# An antibody against a Lar family protein

The surface this antibody covers is mostly loop: a stretch rich in isoleucine and leucine, beside a patch bearing valine, tyrosine and arginine. It belongs to the Lar family restriction alleviation protein of Massiliimalia timonensis.

Target sequence: MKTNKLFSCPFCGGQAELKQVNVYGRCGYRVTCTKCHCSTNLIATGINILNNEEITTEVAQNRAVSLWQKRTKQSIIQKRC

Starting antibody Fv: VH: QVQLVQSGAEVKKPGSSVKVSCKASGGTLSNSLVSWVRQAPGQGLEWMGWILPVNGNTNYAQKFQGRVIITADESSNTAYMELNSLKSEDTAVYYCAKIDVFKNGDGYFPNADALPIWGQGTMVTVSS VL: DIVLTQTPLSLPVSLGDQASISCRSSQSLLRSNGQDFFHWYLQKPGQSPKLLIYKVSNRESGVPDRFSGSGSGTDFTLKISRVEAEDLGVYFCSQAGSGYRYTFGAGTKLELK

Structure prediction before any mutation:
Amino acid sequence: MKTNKLFSCPFCGGQAELKQVNVYGRCGYRVTCTKCHCSTNLIATGINILNNEEITTEVAQNRAVSLWQKRTKQSIIQKRC
Amino acid sequence: QVQLVQSGAEVKKPGSSVKVSCKASGGTLSNSLVSWVRQAPGQGLEWMGWILPVNGNTNYAQKFQGRVIITADESSNTAYMELNSLKSEDTAVYYCAKIDVFKNGDGYFPNADALPIWGQGTMVTVSS
Amino acid sequence: DIVLTQTPLSLPVSLGDQASISCRSSQSLLRSNGQDFFHWYLQKPGQSPKLLIYKVSNRESGVPDRFSGSGSGTDFTLKISRVEAEDLGVYFCSQAGSGYRYTFGAGTKLELK
Repeated sequence: MKTNKLFSCPFCGGQAELKQVNVYGRCGYRVTCTKCHCSTNLIATGINILNNEEITTEVAQNRAVSLWQKRTKQSIIQKRC
Repeated sequence: QVQLVQSGAEVKKPGSSVKVSCKASGGTLSNSLVSWVRQAPGQGLEWMGWILPVNGNTNYAQKFQGRVIITADESSNTAYMELNSLKSEDTAVYYCAKIDVFKNGDGYFPNADALPIWGQGTMVTVSS
Repeated sequence: DIVLTQTPLSLPVSLGDQASISCRSSQSLLRSNGQDFFHWYLQKPGQSPKLLIYKVSNRESGVPDRFSGSGSGTDFTLKISRVEAEDLGVYFCSQAGSGYRYTFGAGTKLELK
């Protein structure tokens, strides 16, 4: 992840953070607004069996940040609890 | 808990074919990668291939390429392994085994790095 | 494909002994995430193989703590601190690689002297 700060949330202006998430014992990453909880799609680490692409920790983190920084597109999923 | 139940023992003649079934219960095969592994009497384990039932993609060990066909039927929650042109050295116990697969976006990511769930095995005897 | 070489192929023991089984891979199994895709199975007489240890050192549910796995890269070891009768059988090391093309070691038969 770059040393530059994540853009503020496009919906509420709240601060965003890059989060590590465990799903089915698998490590993944997304950027989430700390205020309204909107987030990018989860980017899983591991091997995609369809093409043998390895998604490393660095790649997953960078993809999640990139999705968030574009924020005017389908990269942001609004989540409410 | 997911269980894999295989079809019964078979006796076959050289040159014929066998099709072994592997039915899942307590879970679905659609979120699985199913492998077939055989073991000749007194010998070690030999991976034959896998199938991703959700889309039918397969991968075969080079030794079996051209002789093995692995399929799956999601409606019956059953995977199949067919081995053609049988020889006496194909006498073995045939196992199905599976790992879970996590879907993320357009990709499929096996959750386990090992085979935690095995069927009971199917003895196939090839003799004249 | 990746070759796994197990030693010894036969390991005679008395109950209560410590046992140690080695497995060497023809290529490094270490992935970019720092994990090795390397596993151990036990096949008891008349049974299917059962997963014992996954990703080098993680015991599968229900596996006693007398089993421990270690190693990295190309060299891996399974240890049994105090062999019990239920531990007898054949131990296989295994790897899947990036394509999940499984290969197995030839097996180590743990048997009574």

All structures and binding outcomes here are computed, not measured. Numbering runs sequentially along each chain. Antibody residues are marked heavy or light, and all others belong to the target. Each variant is built on and compared with the baseline, the best design so far.

## The loops facing R26 and I47

Relative to the baseline, light D to E at position 36 leaves the predicted association about the same. Neither acid makes a steady target contact from this CDR-L1 site, so the extra length appears to matter little.

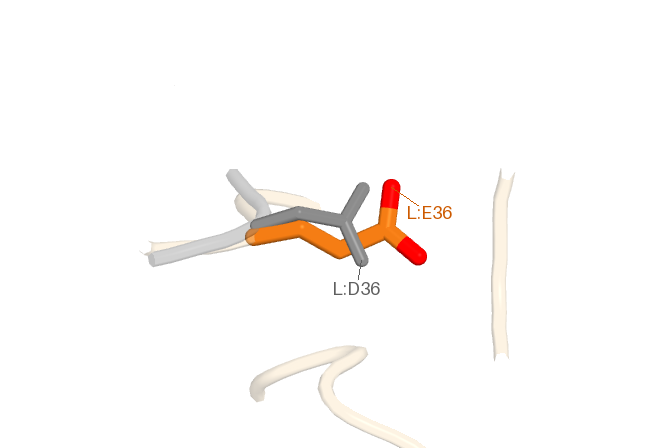
Light D to E at position 36, with the old side chain gray, the new one orange, and no target residue (blue in other close-ups) near enough to draw. Throughout, dashed lines are the polar contacts of just the one model drawn; only those that persist from model to model count as bonds in the text.

Combining heavy Y to S at position 108, heavy F to T at 109, light S to K at 32 and light G to Y at 99 seems to diminish predicted affinity. In the baseline, heavy Y108 rests on L50, and heavy F109 lies against R26, G46, I47, N48 and I55. The variant cannot be placed reliably, but losing both rings plausibly removes much of the packing.

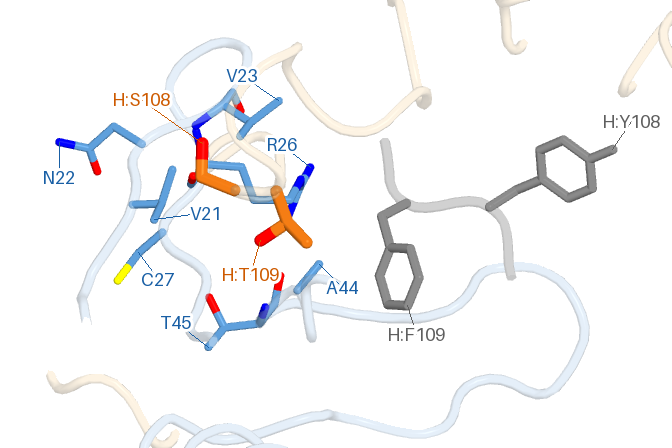
Heavy F to T at position 109 and Y to S at 108, overlaid on the earlier pose near target V23, R26 and A44.

Carrying heavy N to V at position 104, heavy G to D at 107 and light S to G at 98, the antibody is impaired in predicted binding. Beforehand, heavy N104 hydrogen-bonds to the backbone of L42 and A44, heavy G107 grazes N48, and light S98 meets I47. The new arrangement is uncertain, and no single mutation can be blamed.

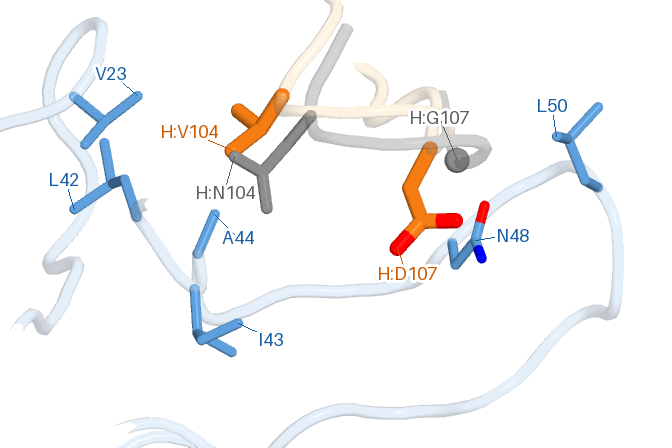
Heavy N to V at position 104 and G to D at 107, with target L42, A44 and N48.

With heavy F to D at position 109 alone, the antibody is predicted to end up binding far worse. No dependable structure emerges. The likely cost is putting a small, charged group, which prefers water, where a ring covers largely nonpolar surface.

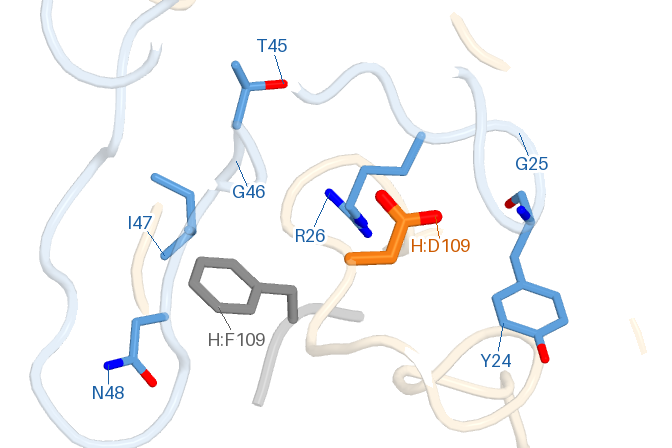
Heavy F to D at position 109, overlaid on the earlier pose near target R26, G46, I47 and N48.

Once it takes heavy Y to L at position 108, heavy F to W at 109, light S to T at 32 and light S to L at 98, the antibody is expected to bind more loosely. Its contacts cannot be assigned with confidence. Both heavy positions stay hydrophobic, so shape may matter too, although the light mutations beside E54 and I47 could also be responsible.

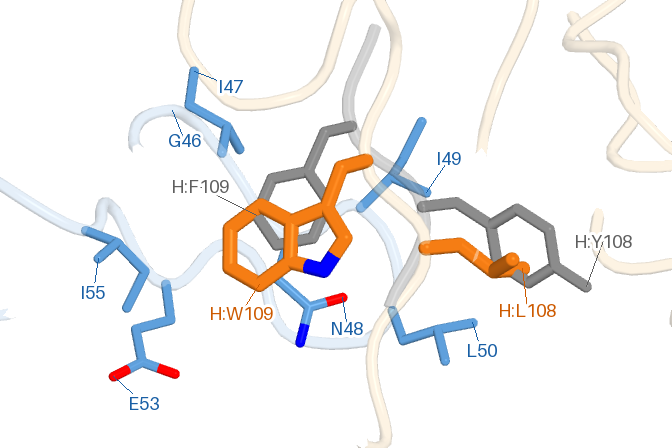
Heavy F to W at position 109 and Y to L at 108, with target I47, N48, I49 and L50.

For heavy P to W at position 110, computed affinity falls far below the baseline. The proline touches I49 while its backbone hydrogen-bonds to R26. The variant has no trustworthy pose, but an indole may simply be too bulky here.

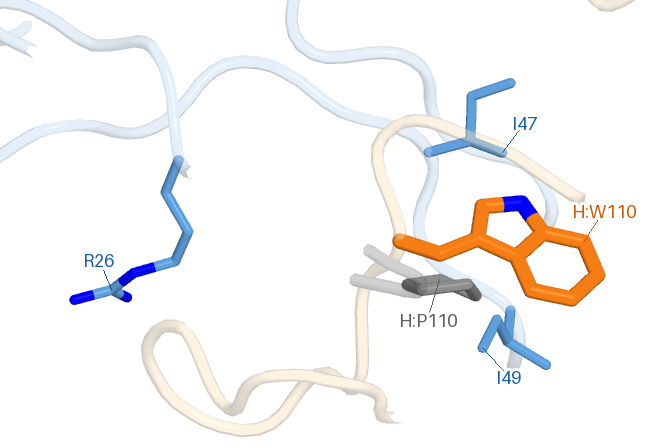
Heavy P to W at position 110, with target R26, I47 and I49.

## CDR-H3 beside L42, A44 and Y24

Relative to the baseline, heavy N to V at position 104 alone strengthens the predicted association. Valine trades hydrogen bonds to the backbone of L42 and A44 for packing against those residues, and heavy F109 now also reaches A44. Nonpolar contact apparently suits this patch better than an amide that must shed water to bond. This variant becomes the baseline, suggesting that the earlier loss with this valine involved its companion mutations.

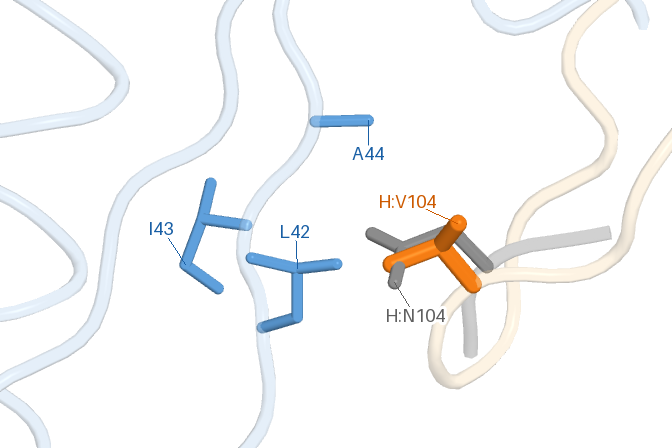
Heavy N to V at position 104, with target L42, I43 and A44.

Together, heavy N to I at position 57, heavy F to H at 102, heavy L to R at 115 and light N to L at 33 seem to enhance predicted affinity. Light L33 gains contact with G46, while heavy H102 keeps Y24 but leaves V23 and R26. Heavy position 57 still only brushes L50, and heavy 115 has no steady partner. Elsewhere, heavy V101 and Y108 settle against I49, and heavy N111 against Y24. Credit cannot be divided, and all four mutations are carried forward.

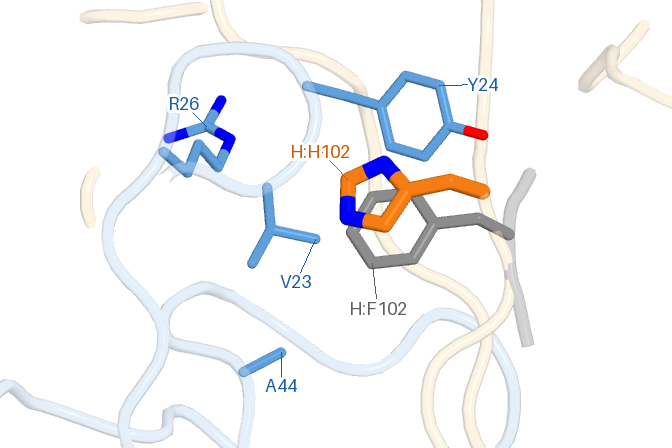
Heavy F to H at position 102, with target V23, Y24, R26 and A44.

## CDR-L1 and the Y24 to R26 segment

Carrying light G to R at position 34, the antibody is essentially unchanged in predicted binding. Arginine reaches I47 where glycine has no steady contact, but this brings no evident benefit, and the baseline stays.

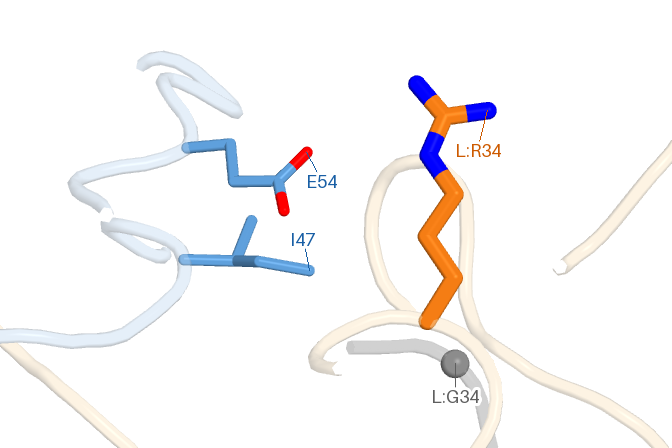
Light G to R at position 34, with target I47 and E54.

As for heavy N to Y at position 111, heavy A to D at 112 and light G to Y at 97, the antibody ends up with worse modelled binding. Heavy Y111 stays against Y24, but the backbone hydrogen bond from this position to R26 disappears. Heavy D112 keeps the backbone pairing with Y24 and touches R26 without a salt bridge, perhaps leaving its charge poorly compensated. Light Y97 only skims the target, and new light chain contacts elsewhere do not offset the loss.

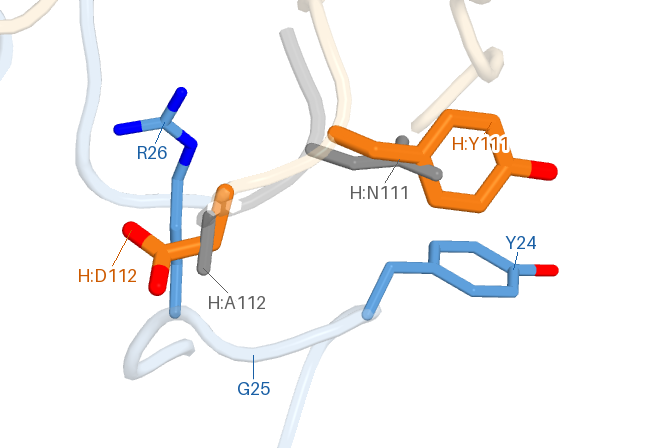
Heavy A to D at position 112 and N to Y at 111, with target Y24, G25 and R26.

Once heavy V to D at position 104, heavy N to T at 111, heavy A to L at 112 and light D to E at 36 are introduced, the antibody is predicted to bind far more loosely. R26 gains a salt bridge to heavy D104, but loses the one light D36 makes in the current baseline, along with its hydrogen bond to heavy P110. Heavy positions 102 and 111 leave Y24, and the backbone pairing of heavy 112 slips from Y24 to G25. This rearrangement and the loss of the valine may both contribute.

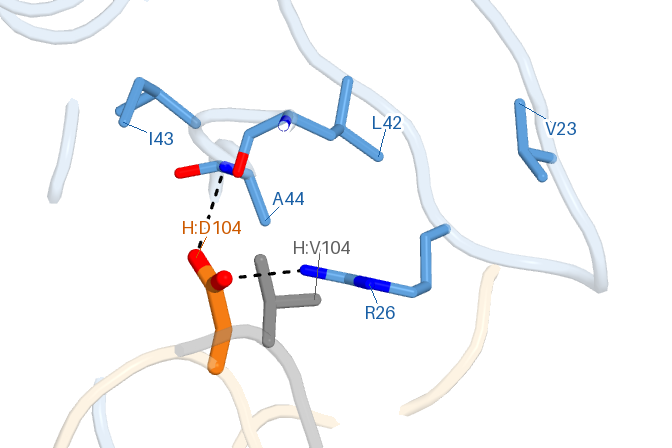
Heavy V to D at position 104, with target R26, L42 and A44.

For heavy P to L at position 110, light G to R at 34 and light D to E at 36, computed affinity improves over the baseline. Heavy L110 leaves I49 but keeps the backbone bond to R26, and light E36 preserves the salt bridge to it. Light R34 lies along I47, hydrogen-bonds to N52 and pairs with E54, while light F37 gains I47 and heavy I57 gains L50. Each light mutation was neutral alone on an earlier baseline, so the gain may come from the leucine or the combination. All three enter the baseline.

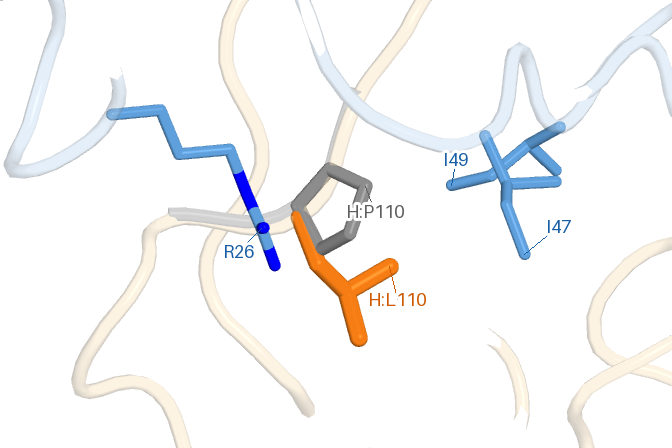
Heavy P to L at position 110, with target R26, I47 and I49.

## Along the G46 to I55 loop

Relative to the baseline, heavy H to F at position 102, heavy G to I at 107 and light S to G at 98 greatly weaken the predicted association. Either ring at heavy 102 contacts V23 and Y24. Heavy I107 presses against N48, which loses its hydrogen bond to heavy Y108 and its packing with heavy F109, suggesting that the added bulk displaces the loop. The hydrogen bond from light S98 to N52 also goes.

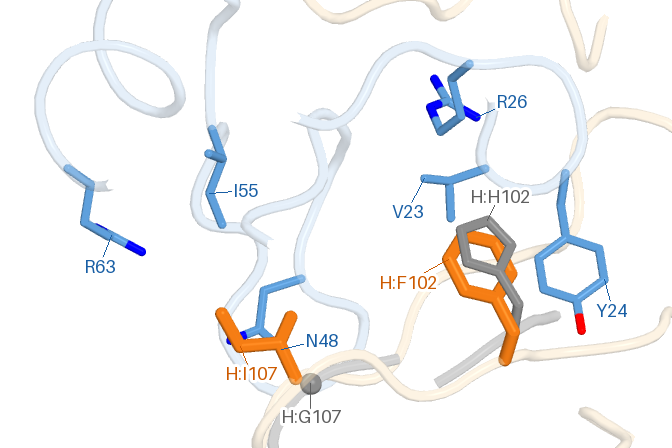
Heavy H to F at position 102 and G to I at 107, with target V23, Y24 and N48.

Light R to H at position 34 seems to leave predicted affinity intact, and the baseline keeps arginine. Histidine gives up the contacts with I47, N52 and E54, so these probably contribute little overall, as is common for exposed polar interactions that compete with water.

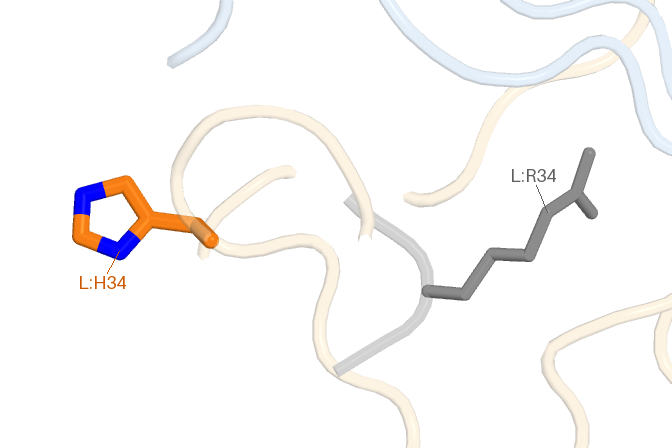
Light R to H at position 34, with the old antibody overlaid on the new pose and no target residue near enough to draw.

Carrying heavy L to F at position 33, heavy G to R at 107 and light R to Y at 34, the antibody is severely impaired in predicted binding. Heavy R107 forms a salt bridge with E53 but approaches the like charge of R63. Heavy F33 covers I49 and L50, while heavy W50 loses I49. Light Y34 retains I47 and N52, but light S98 loses its bond to N52. Crowding and repulsion are both plausible causes.

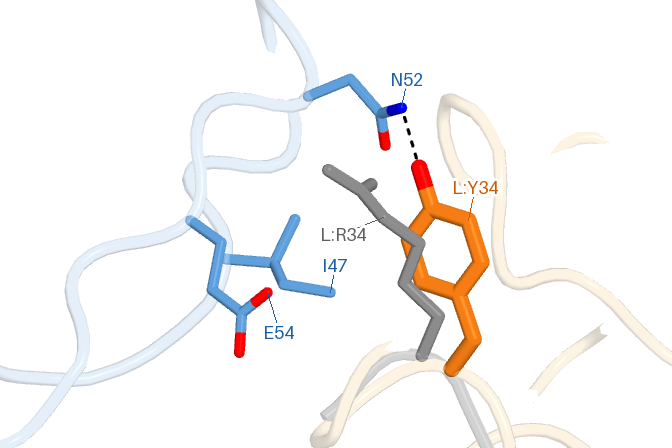
Light R to Y at position 34, with target I47, N52 and E54.

With heavy Y to T at position 108, the antibody is predicted to end up binding far worse. Tyrosine covers L50 while its backbone bonds to N48 and I49, whereas threonine merely rests against N48. The backbone pairing with I49 passes to heavy F109, which leaves A44 and G46. The tyrosine ring therefore seems to help hold CDR-H3 in register.

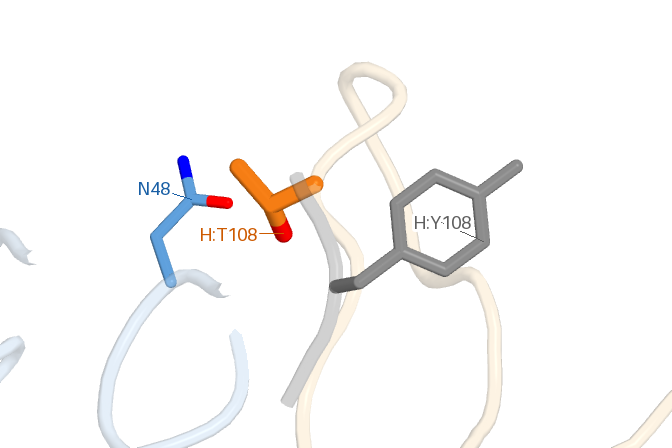
Heavy Y to T at position 108, with the old antibody overlaid on the new pose beside target N48.

Once it takes heavy H to F at position 102, heavy F to E at 109 and light E to D at 36, the antibody is expected to bind far more loosely. No reliable pose is available. Two mutations restore starting residues, so suspicion falls on the glutamate, which replaces the ring lying against A44, G46, I47, N48 and I55 and echoes the earlier aspartate.

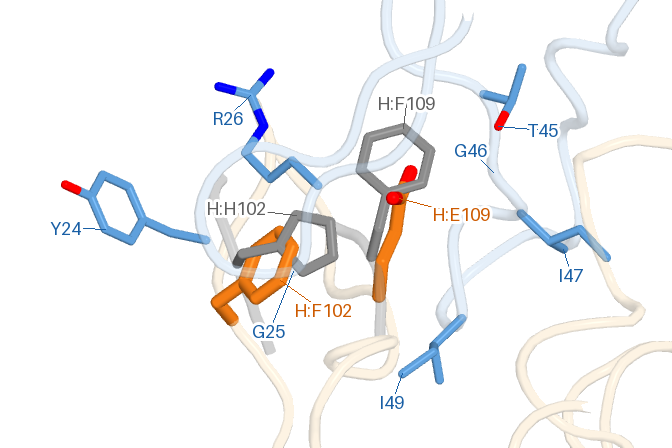
Heavy F to E at position 109 and H to F at 102, with target Y24, R26, G46 and I47.

## The interface as a whole

The best design carries heavy I57, H102, V104, L110 and R115 with light L33, R34 and E36. It is predicted to bind far better than the start, through a confidently modelled interface.

Final sequence: VH: QVQLVQSGAEVKKPGSSVKVSCKASGGTLSNSLVSWVRQAPGQGLEWMGWILPVNGITNYAQKFQGRVIITADESSNTAYMELNSLKSEDTAVYYCAKIDVHKVGDGYFLNADARPIWGQGTMVTVSS VL: DIVLTQTPLSLPVSLGDQASISCRSSQSLLRSLRQEFFHWYLQKPGQSPKLLIYKVSNRESGVPDRFSGSGSGTDFTLKISRVEAEDLGVYFCSQAGSGYRYTFGAGTKLELK

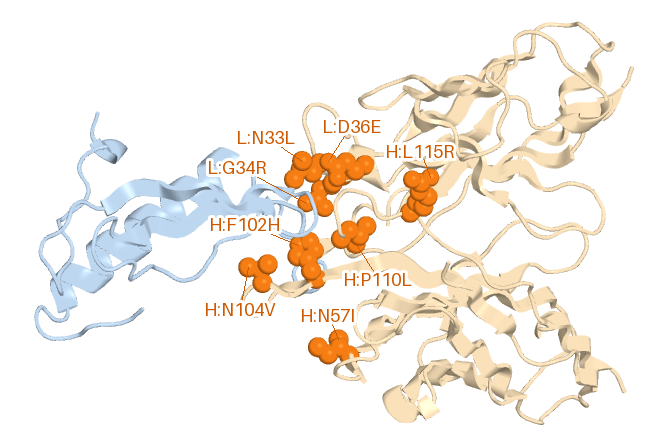
The final complex, with the target pale blue, the antibody pale orange and side chains that differ from the start as orange spheres.

The predictions favor an interface carried by CDR-H3, with tyrosine at heavy 108 and phenylalanine at heavy 109 against the target's hydrophobic loop. A small nonpolar side chain at heavy 104 suits L42 and A44, and valine there is the only gain traced to a single mutation. Around this core, the favored designs keep heavy L33 and W50 on I49, a ring at heavy 102 on Y24, and the backbone of heavy A112 paired with Y24. R26 is met by the backbone of heavy 110 and by an acid at light 36, while light 34 is comparatively tolerant.

The predictions disfavor an acid at heavy 109, threonine at heavy 108 and tryptophan at heavy 110, where leucine is accepted. Glycine is the safer choice at heavy 107, since every variant replacing it fares worse, though always alongside other mutations. On this target, they favor preserving nonpolar packing and backbone register over adding salt bridges.